# Designing a minibinder against an Escherichia coli hydrolase

The target is a hydrolase from Escherichia coli.

Target sequence: MLQFRIAASRPSVTVSAVNIGSMFRNGWENNVKSIDALPYVEAGSNARTSDISSGEYAVMPLAPMKESDAPNEELRQAWEYYHTPRAQYPTAPGYATLRSLNQIITYDAYHMAEVYLTQPMQIVAGSQAGSKWMSDDLYDRASSQDKRYHIVEGANHMDLYDGKAYVAEAISVLAPFFEETL

Starting binder: PFRLVFFSSTDPNGNPTVMLLIDRDTRLVIFALFDADGEKATFYRVDKDSGKPEELESNMSLDEFLKKHGIKLR

Here is the predicted structure of the unmutated complex.
Amino acid sequence: MLQFRIAASRPSVTVSAVNIGSMFRNGWENNVKSIDALPYVEAGSNARTSDISSGEYAVMPLAPMKESDAPNEELRQAWEYYHTPRAQYPTAPGYATLRSLNQIITYDAYHMAEVYLTQPMQIVAGSQAGSKWMSDDLYDRASSQDKRYHIVEGANHMDLYDGKAYVAEAISVLAPFFEETL
Amino acid sequence: PFRLVFFSSTDPNGNPTVMLLIDRDTRLVIFALFDADGEKATFYRVDKDSGKPEELESNMSLDEFLKKHGIKLR
Repeated sequence: MLQFRIAASRPSVTVSAVNIGSMFRNGWENNVKSIDALPYVEAGSNARTSDISSGEYAVMPLAPMKESDAPNEELRQAWEYYHTPRAQYPTAPGYATLRSLNQIITYDAYHMAEVYLTQPMQIVAGSQAGSKWMSDDLYDRASSQDKRYHIVEGANHMDLYDGKAYVAEAISVLAPFFEETL
Repeated sequence: PFRLVFFSSTDPNGNPTVMLLIDRDTRLVIFALFDADGEKATFYRVDKDSGKPEELESNMSLDEFLKKHGIKLR
């Protein structure tokens, strides 16, 4: 799971942005209208009840554990990154509690960005990332006078974590940005 | 002096995947690509004219890299 990070110091940088609340409300590729969140709300409510009787927290994987479990290409790419030798490791927790879904669905990582996100900012996203719409959304909502958006042609969401050429392209944009704004 | 100006992470433990270090005095740019567990990385220098990454070190922790190269972060 990618955590959205806003640097504690100015300026602000985001690469392959994720808004996890929006992911559950609208789907990974923004291809789901809003009402599809109800099954997740129901699952969270049921887990709250069953967790009490069982004494354990039910969990869900954050990326499909098997390729065949992936409902679309974006989640297949997440499986390939997190659960194969590309980036797997034994101690990484890849789970969320089911009971937390009710809170996650109402969560907005970009909350109040239209008002408070005013520092210079640079966004980088891959052209083939299903999550690009979340970067688009951050860019649109930020109030920064100096906001920049660079697209790495050919990269998917995961490629900006470990793809040497794609990361080098991102760095070629980020380094001058920091030199200008720090 | 080098400053850590950016890092990214893919899990709730905060293990890094990419770090970017910039020395504003010399304008040297270094980035690191970390292993899945965030402990060891490959470190690259970026040629500003070509943008081409040149590998400096591999299979090395951040602390080992900083120590070997006499780098103090600020």

All structures and outcomes here are computed predictions, and none comes from an experiment.

## The face of the binder's sheet

Trial 1 changes binder Ser9 to Pro, and the modelled interface deteriorates. Ser9, in strand 1, only grazes target Gln3, and proline keeps no lasting contact. The binder shifts, so its Val5 leaves target Leu182 and its Thr10 leaves target Tyr82. Proline restricts the backbone and lacks an amide hydrogen, which may disturb the strand and the loop after it.

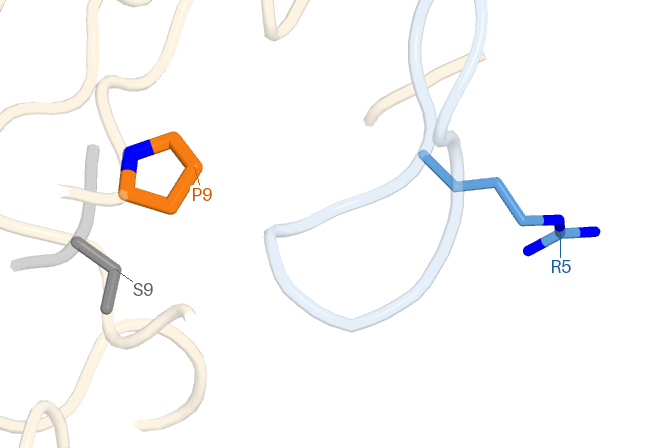
Ser9 to Pro near target Arg5, with the old side chain gray, the new one orange and the target's residues blue. These views use one predicted model apiece and draw its polar contacts as dashes; the text goes by what most predictions agree on, which may be fewer bonds.

In trial 2, binder Val18 to Met is strongly disfavored by the calculation. Val18, in strand 2, packs against target Val167, whereas the variant cannot be placed reliably. A short, branched side chain suits a strand, and this spot may lack room for a longer one.

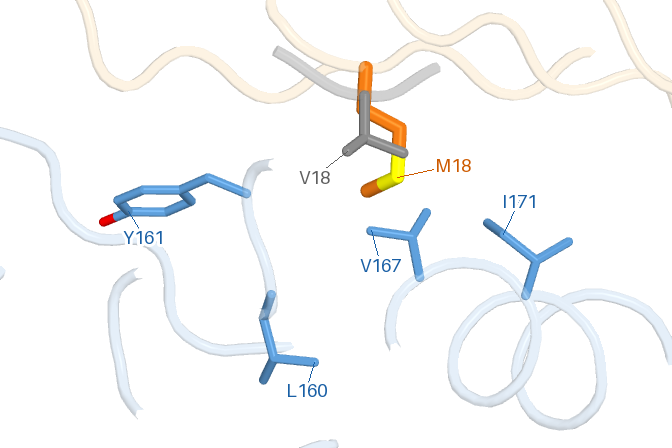
Val18 to Met beside target Leu160, Tyr161, Val167 and Ile171.

Binder Ile22 to Val, in trial 3, is predicted to be deleterious. Ile22 reaches from strand 2 to target Ala175 and Phe178. With valine the binding arrangement is uncertain. Both residues favor strands, so the missing methyl group may be needed to fill this hydrophobic patch.

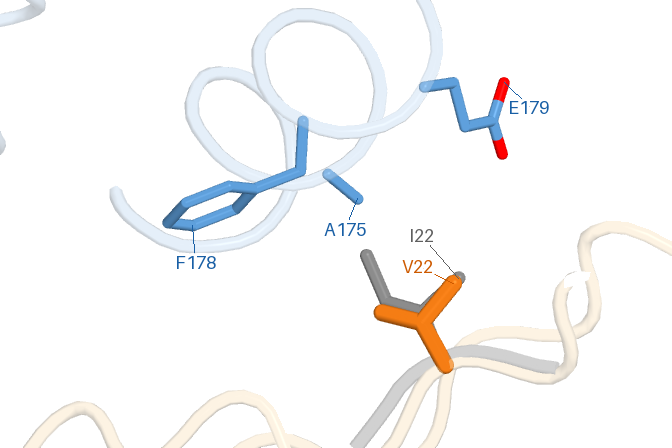
Ile22 to Val beside target Ala175, Phe178 and Glu179.

Trial 4 takes binder Phe6 to Val, which the calculation disfavors. The ring, in strand 1, lies against target Val13, Val15 and Phe178, while valine merely brushes target Ala7. The binder moves, making new contacts with target Tyr82 and Asp162, but its Val5 loses target Phe178 and its Thr10 loses target Tyr81 and Tyr82. The large ring probably helps hold the binder in position.

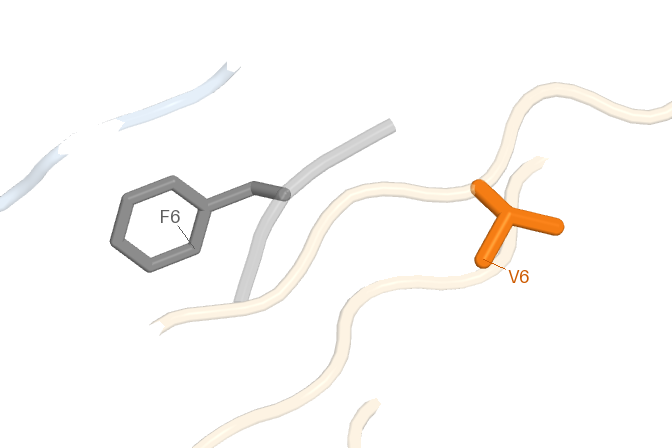
Phe6 to Val, with the old binder laid onto the new pose and no target residue close enough to draw.

Trial 5 combines binder Leu20 to His with Arg27 to Glu, and the modelled interface deteriorates sharply. Leu20, in strand 2, sits on target Ile171, Leu174 and Phe178, and Arg27, in strand 3, forms a salt bridge with target Glu179. No dependable pose emerges for the variant. A polar ring on a greasy surface and an acid facing an acid are both plausible causes, and the trial cannot separate them.

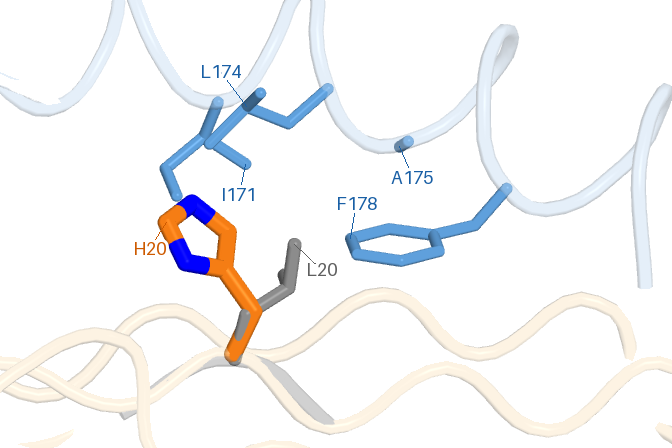
Leu20 to His near target Ile171, Leu174, Ala175 and Phe178, with the variant laid onto the earlier design's pose.

In trial 6, binder Leu33 to Phe is predicted to be deleterious. From strand 3, Leu33 packs on target Lys164 and Val167; the variant's placement is unresolved. Lysine's hydrocarbon stem is a reasonable partner for leucine, but a broad, rigid ring may not fit alongside it.

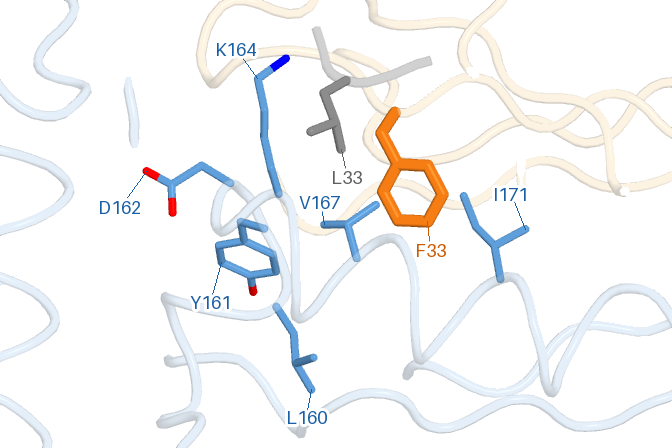
Leu33 to Phe beside target Tyr161, Asp162, Lys164 and Val167.

The substitution in trial 7 is binder Leu20 to Ile, and it is disfavored. Isoleucine keeps target Ile171 but gives up Leu174 and Phe178. Elsewhere, binder Thr10 loses target Tyr81, and binder Arg3 comes near the like-charged target Arg10. Leucine and isoleucine are equally large, so position 20 seems to need leucine's shape as well as its hydrophobicity.

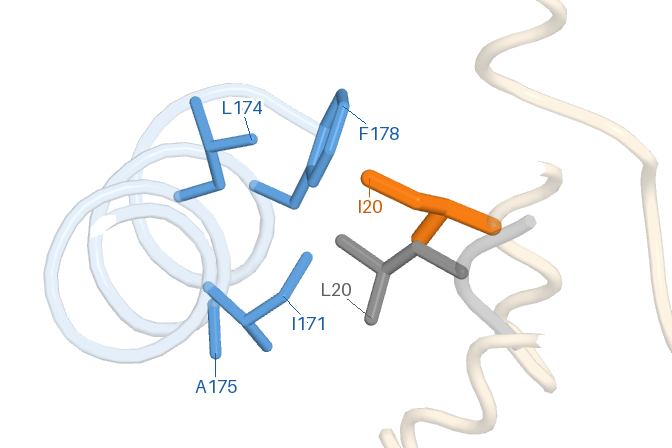
Leu20 to Ile beside target Ile171, Leu174, Ala175 and Phe178.

Trial 8 pairs binder Gly14 to Ala with Phe31 to Leu, a combination predicted to be strongly deleterious. Gly14 is a loop residue without a stable target contact, while Phe31, in strand 3, covers target Val167, Ala168 and Ile171. The variant has no trustworthy pose. Leucine may cover too little surface, or alanine may strain a turn that needs glycine.

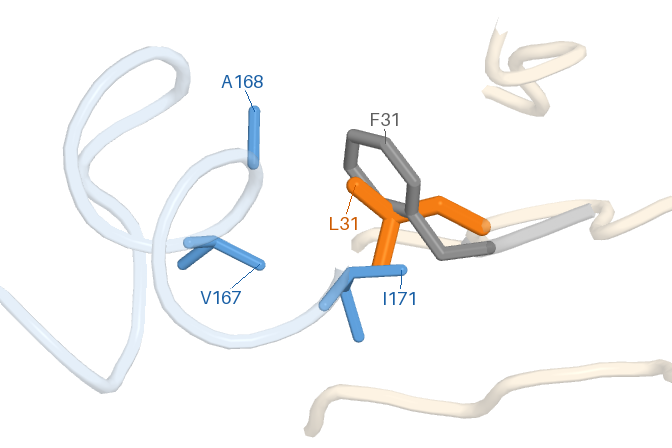
Phe31 to Leu near target Val167, Ala168 and Ile171, with the variant laid onto the earlier design's pose.

## Around the loop between strands 1 and 2

Trial 9 changes binder Asn15 to His, and the modelled interface improves. This loop asparagine just grazes target Tyr89, and histidine makes no persistent contact in this model, so the contacts do not explain the gain. The variant replaces the starting binder as the incumbent, the design on which further trials are built.

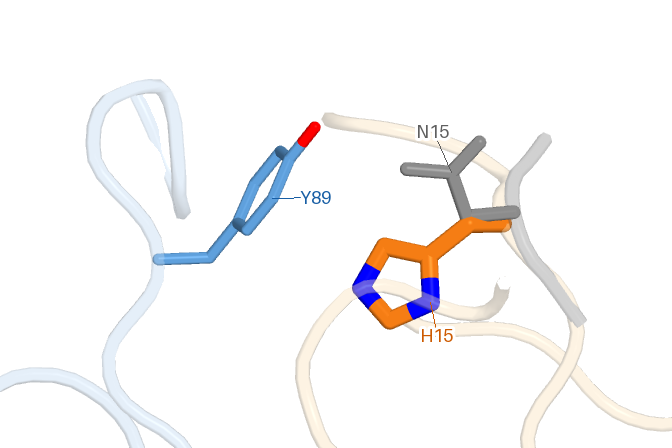
Asn15 to His near target Tyr89.

Binder Phe7 to Met, in trial 10, is predicted to be beneficial. Phe7, in strand 1, has no regular partner on the target. Methionine lightly touches target Phe4, while binder Arg24 stops packing on target Leu182. A flexible side chain may settle more easily here, though the contacts offer little evidence. Met7 joins His15 in the incumbent.

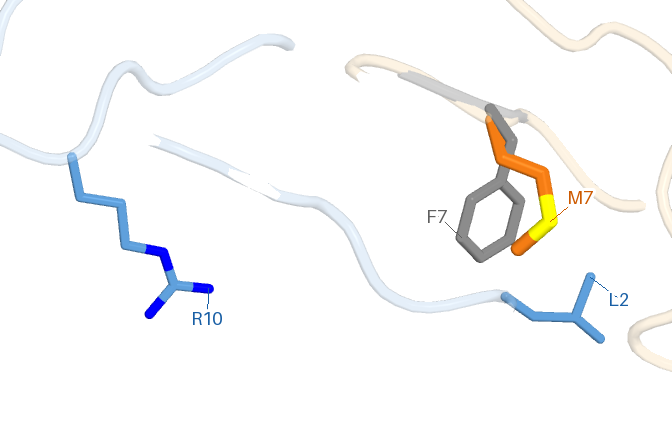
Phe7 to Met near target Leu2 and Arg10.

Trial 11 makes binder Asp11 to Tyr together with Tyr44 to Pro, and the calculation strongly disfavors the pair. In the incumbent, Asp11 in the loop only brushes target Pro93, and Tyr44 in strand 4 rests on target Lys164. The variant cannot be positioned with confidence. Proline could disrupt the strand, and tyrosine could crowd the loop, but neither is tested alone.

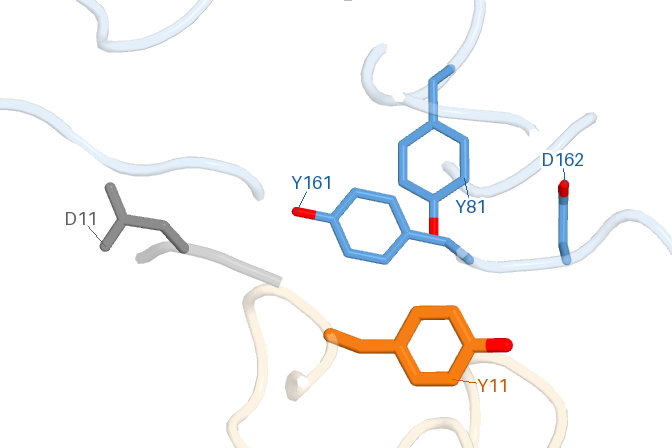
Asp11 to Tyr near target Tyr81, Tyr161 and Asp162, with the variant laid onto the earlier design's pose.

With binder Thr17 to Ile in trial 12, the modelled interface deteriorates markedly. Either side chain packs from strand 2 onto target Tyr161. The losses lie elsewhere: binder His15, which rests on target Tyr89 in the incumbent's model, comes away, and binder Ile22 leaves target Glu179. Threonine's smaller size or its hydroxyl may matter, but the local contact does not account for so large an effect.

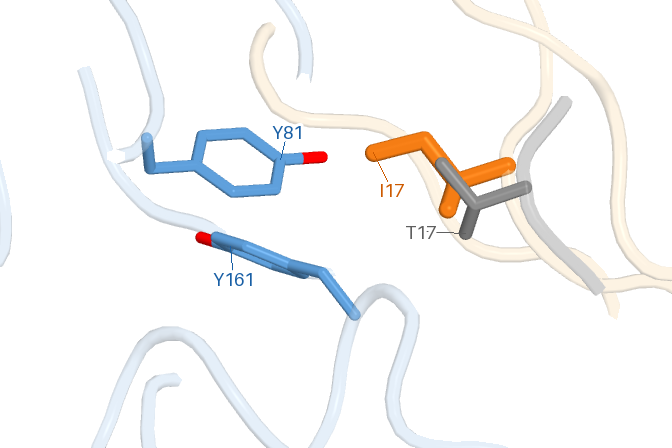
Thr17 to Ile beside target Tyr81 and Tyr161.

Trial 13, binder Met7 to Ala, is predicted to be deleterious. Alanine packs on target Ile6 in place of methionine's light touch on target Phe4, and binder His15 loses target Tyr89. Since methionine outperforms both phenylalanine and alanine, position 7 may suit a flexible side chain of intermediate bulk.

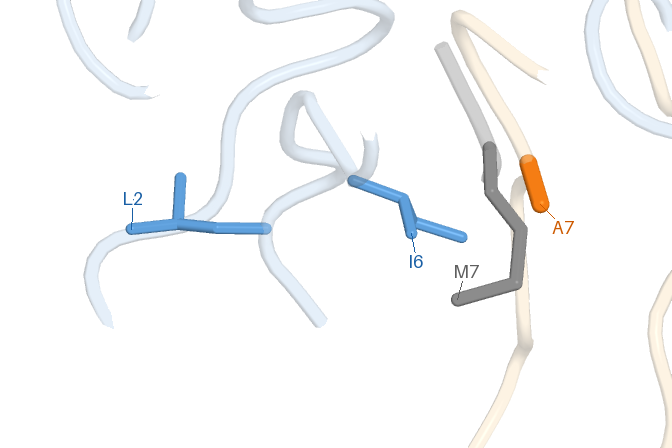
Met7 to Ala near target Leu2 and Ile6.

The calculation disfavors binder Asn13 to Ser in trial 14. Neither loop residue holds a consistent target contact. Binder Ile22 trades target Glu179 for Phe178, and binder Thr10 loses target Tyr161. The effect looks indirect, perhaps arising from the shape of the loop.

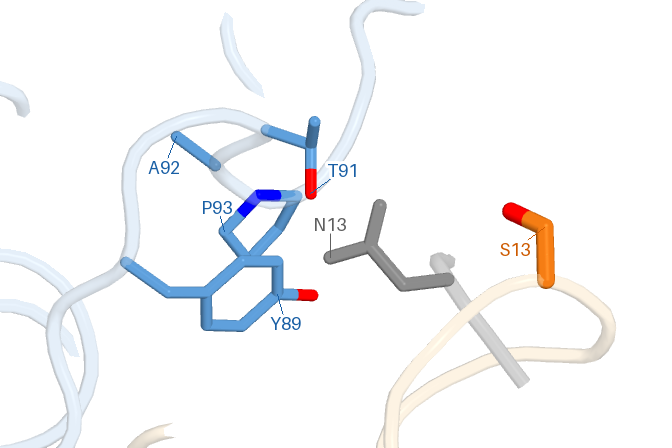
Asn13 to Ser near target Tyr89, Thr91, Ala92 and Pro93.

Trial 15 joins binder Thr10 to Ile with Val18 to Phe, and the modelled interface deteriorates severely. Thr10 nestles among target Tyr81, Tyr82 and Tyr161, and isoleucine holds none of them. Phe18 keeps target Val167 and adds Ile171. Binder Pro12 gains target Tyr82, binder Asn13 and Thr17 form hydrogen bonds to the target backbone, and binder His15 loses target Tyr89. The new contacts evidently do not compensate, though either substitution could be responsible.

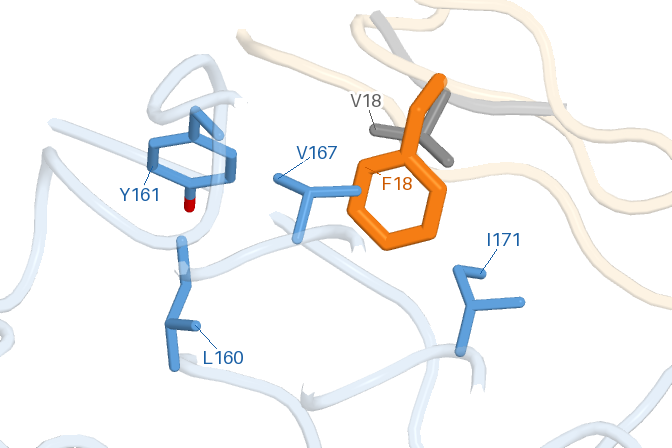
Val18 to Phe beside target Leu160, Tyr161, Val167 and Ile171.

In trial 16, binder Thr10 to Tyr is predicted to be strongly deleterious. The new ring hydrogen-bonds to target Tyr81 and packs on target Tyr81 and Ala87, while binder Leu33 picks up target Asp162. However, position 10 no longer touches target Tyr82 or Tyr161. As isoleucine also loses these partners, the tyrosine cluster seems to prefer a small, polar residue.

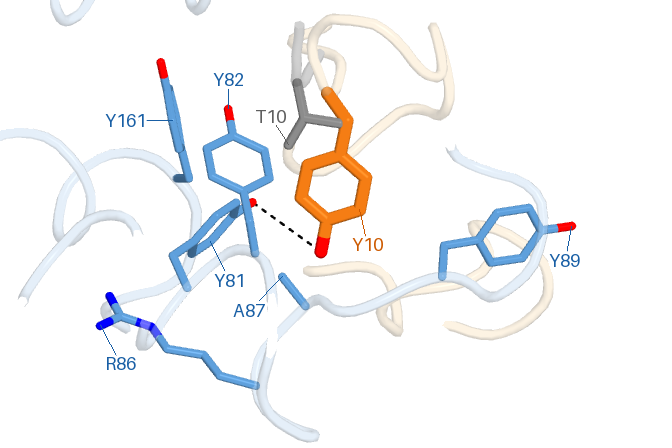
Thr10 to Tyr among target Tyr81, Tyr82, Ala87 and Tyr161.

## The margins of the interface

Trial 17 changes binder Leu4 to Gln and is predicted to be neutral. Neither side chain engages the target steadily from this part of strand 1, which probably explains the indifference to polarity. The incumbent keeps Leu4.

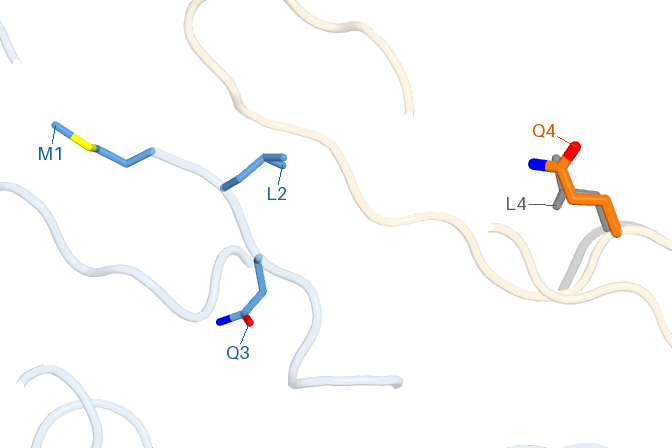
Leu4 to Gln near target Met1, Leu2 and Gln3.

Trial 18 combines binder Pro12 to Asp with Val46 to Leu, and the pair is favored by the calculation. Pro12 has no lasting contact, whereas Asp12 packs on target Leu62 and Tyr82 and makes a backbone hydrogen bond to the latter. Neighboring binder Asp11 gains hydrogen bonds to target His157 and Tyr161. In strand 4, Val46 only skims target Ile171, but the longer leucine packs on target Ile171 and Ser172. A freer loop and better hydrophobic reach may both contribute. Credit cannot be divided, and both substitutions enter the incumbent.

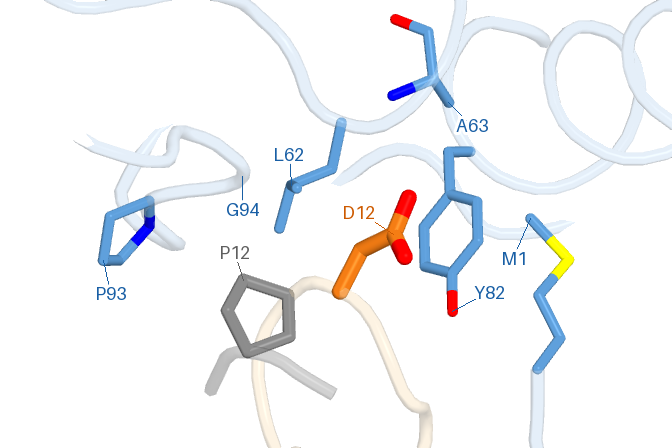
Pro12 to Asp near target Leu62, Ala63, Tyr82 and Pro93.

## The interface as a whole

The best design carries Phe7 to Met, Pro12 to Asp, Asn15 to His and Val46 to Leu. The calculation favors it strongly over the starting binder and models its interface with confidence.

Final binder: PFRLVFMSSTDDNGHPTVMLLIDRDTRLVIFALFDADGEKATFYRLDKDSGKPEELESNMSLDEFLKKHGIKLR

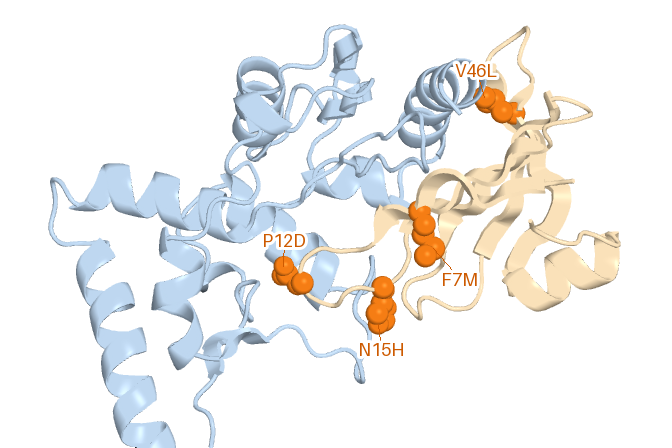
The final complex, with the target pale blue, the binder pale orange and the side chains that differ from the start as orange spheres.

The predictions favor a closely fitted hydrophobic sheet over the target's helical surface from Lys164 to Phe178. On the binder, that means compact Val18 and aliphatic Leu33 at target Val167, Leu20 across target Ile171, Leu174 and Phe178, and Ile22 at target Ala175. A large ring is favored at binder position 6, which ends up on target Leu174 and Phe178. Binder Phe31 and Leu46 add cover over target Ile171, although neither is tested alone. At the edge, target Glu179 pairs with a positive binder residue, initially Arg27 and finally Lys48.

At the target's Tyr81, Tyr82 and Tyr161, the models favor a polar binder loop, with small Thr10, adjacent Thr17, and Asp11 and Asp12 supplying hydrogen bonds. Binder Met7, Asn13 and His15 are also preferred, for less evident reasons.

The calculations argue against added bulk at binder positions 10, 17, 18 and 33, smaller side chains at 6, 7 and 22, altered branching at 20, and proline at 9. Against this target, they reward side chains that preserve the fit of sheet and loop together, and an extra contact is no guarantee of stronger predicted binding.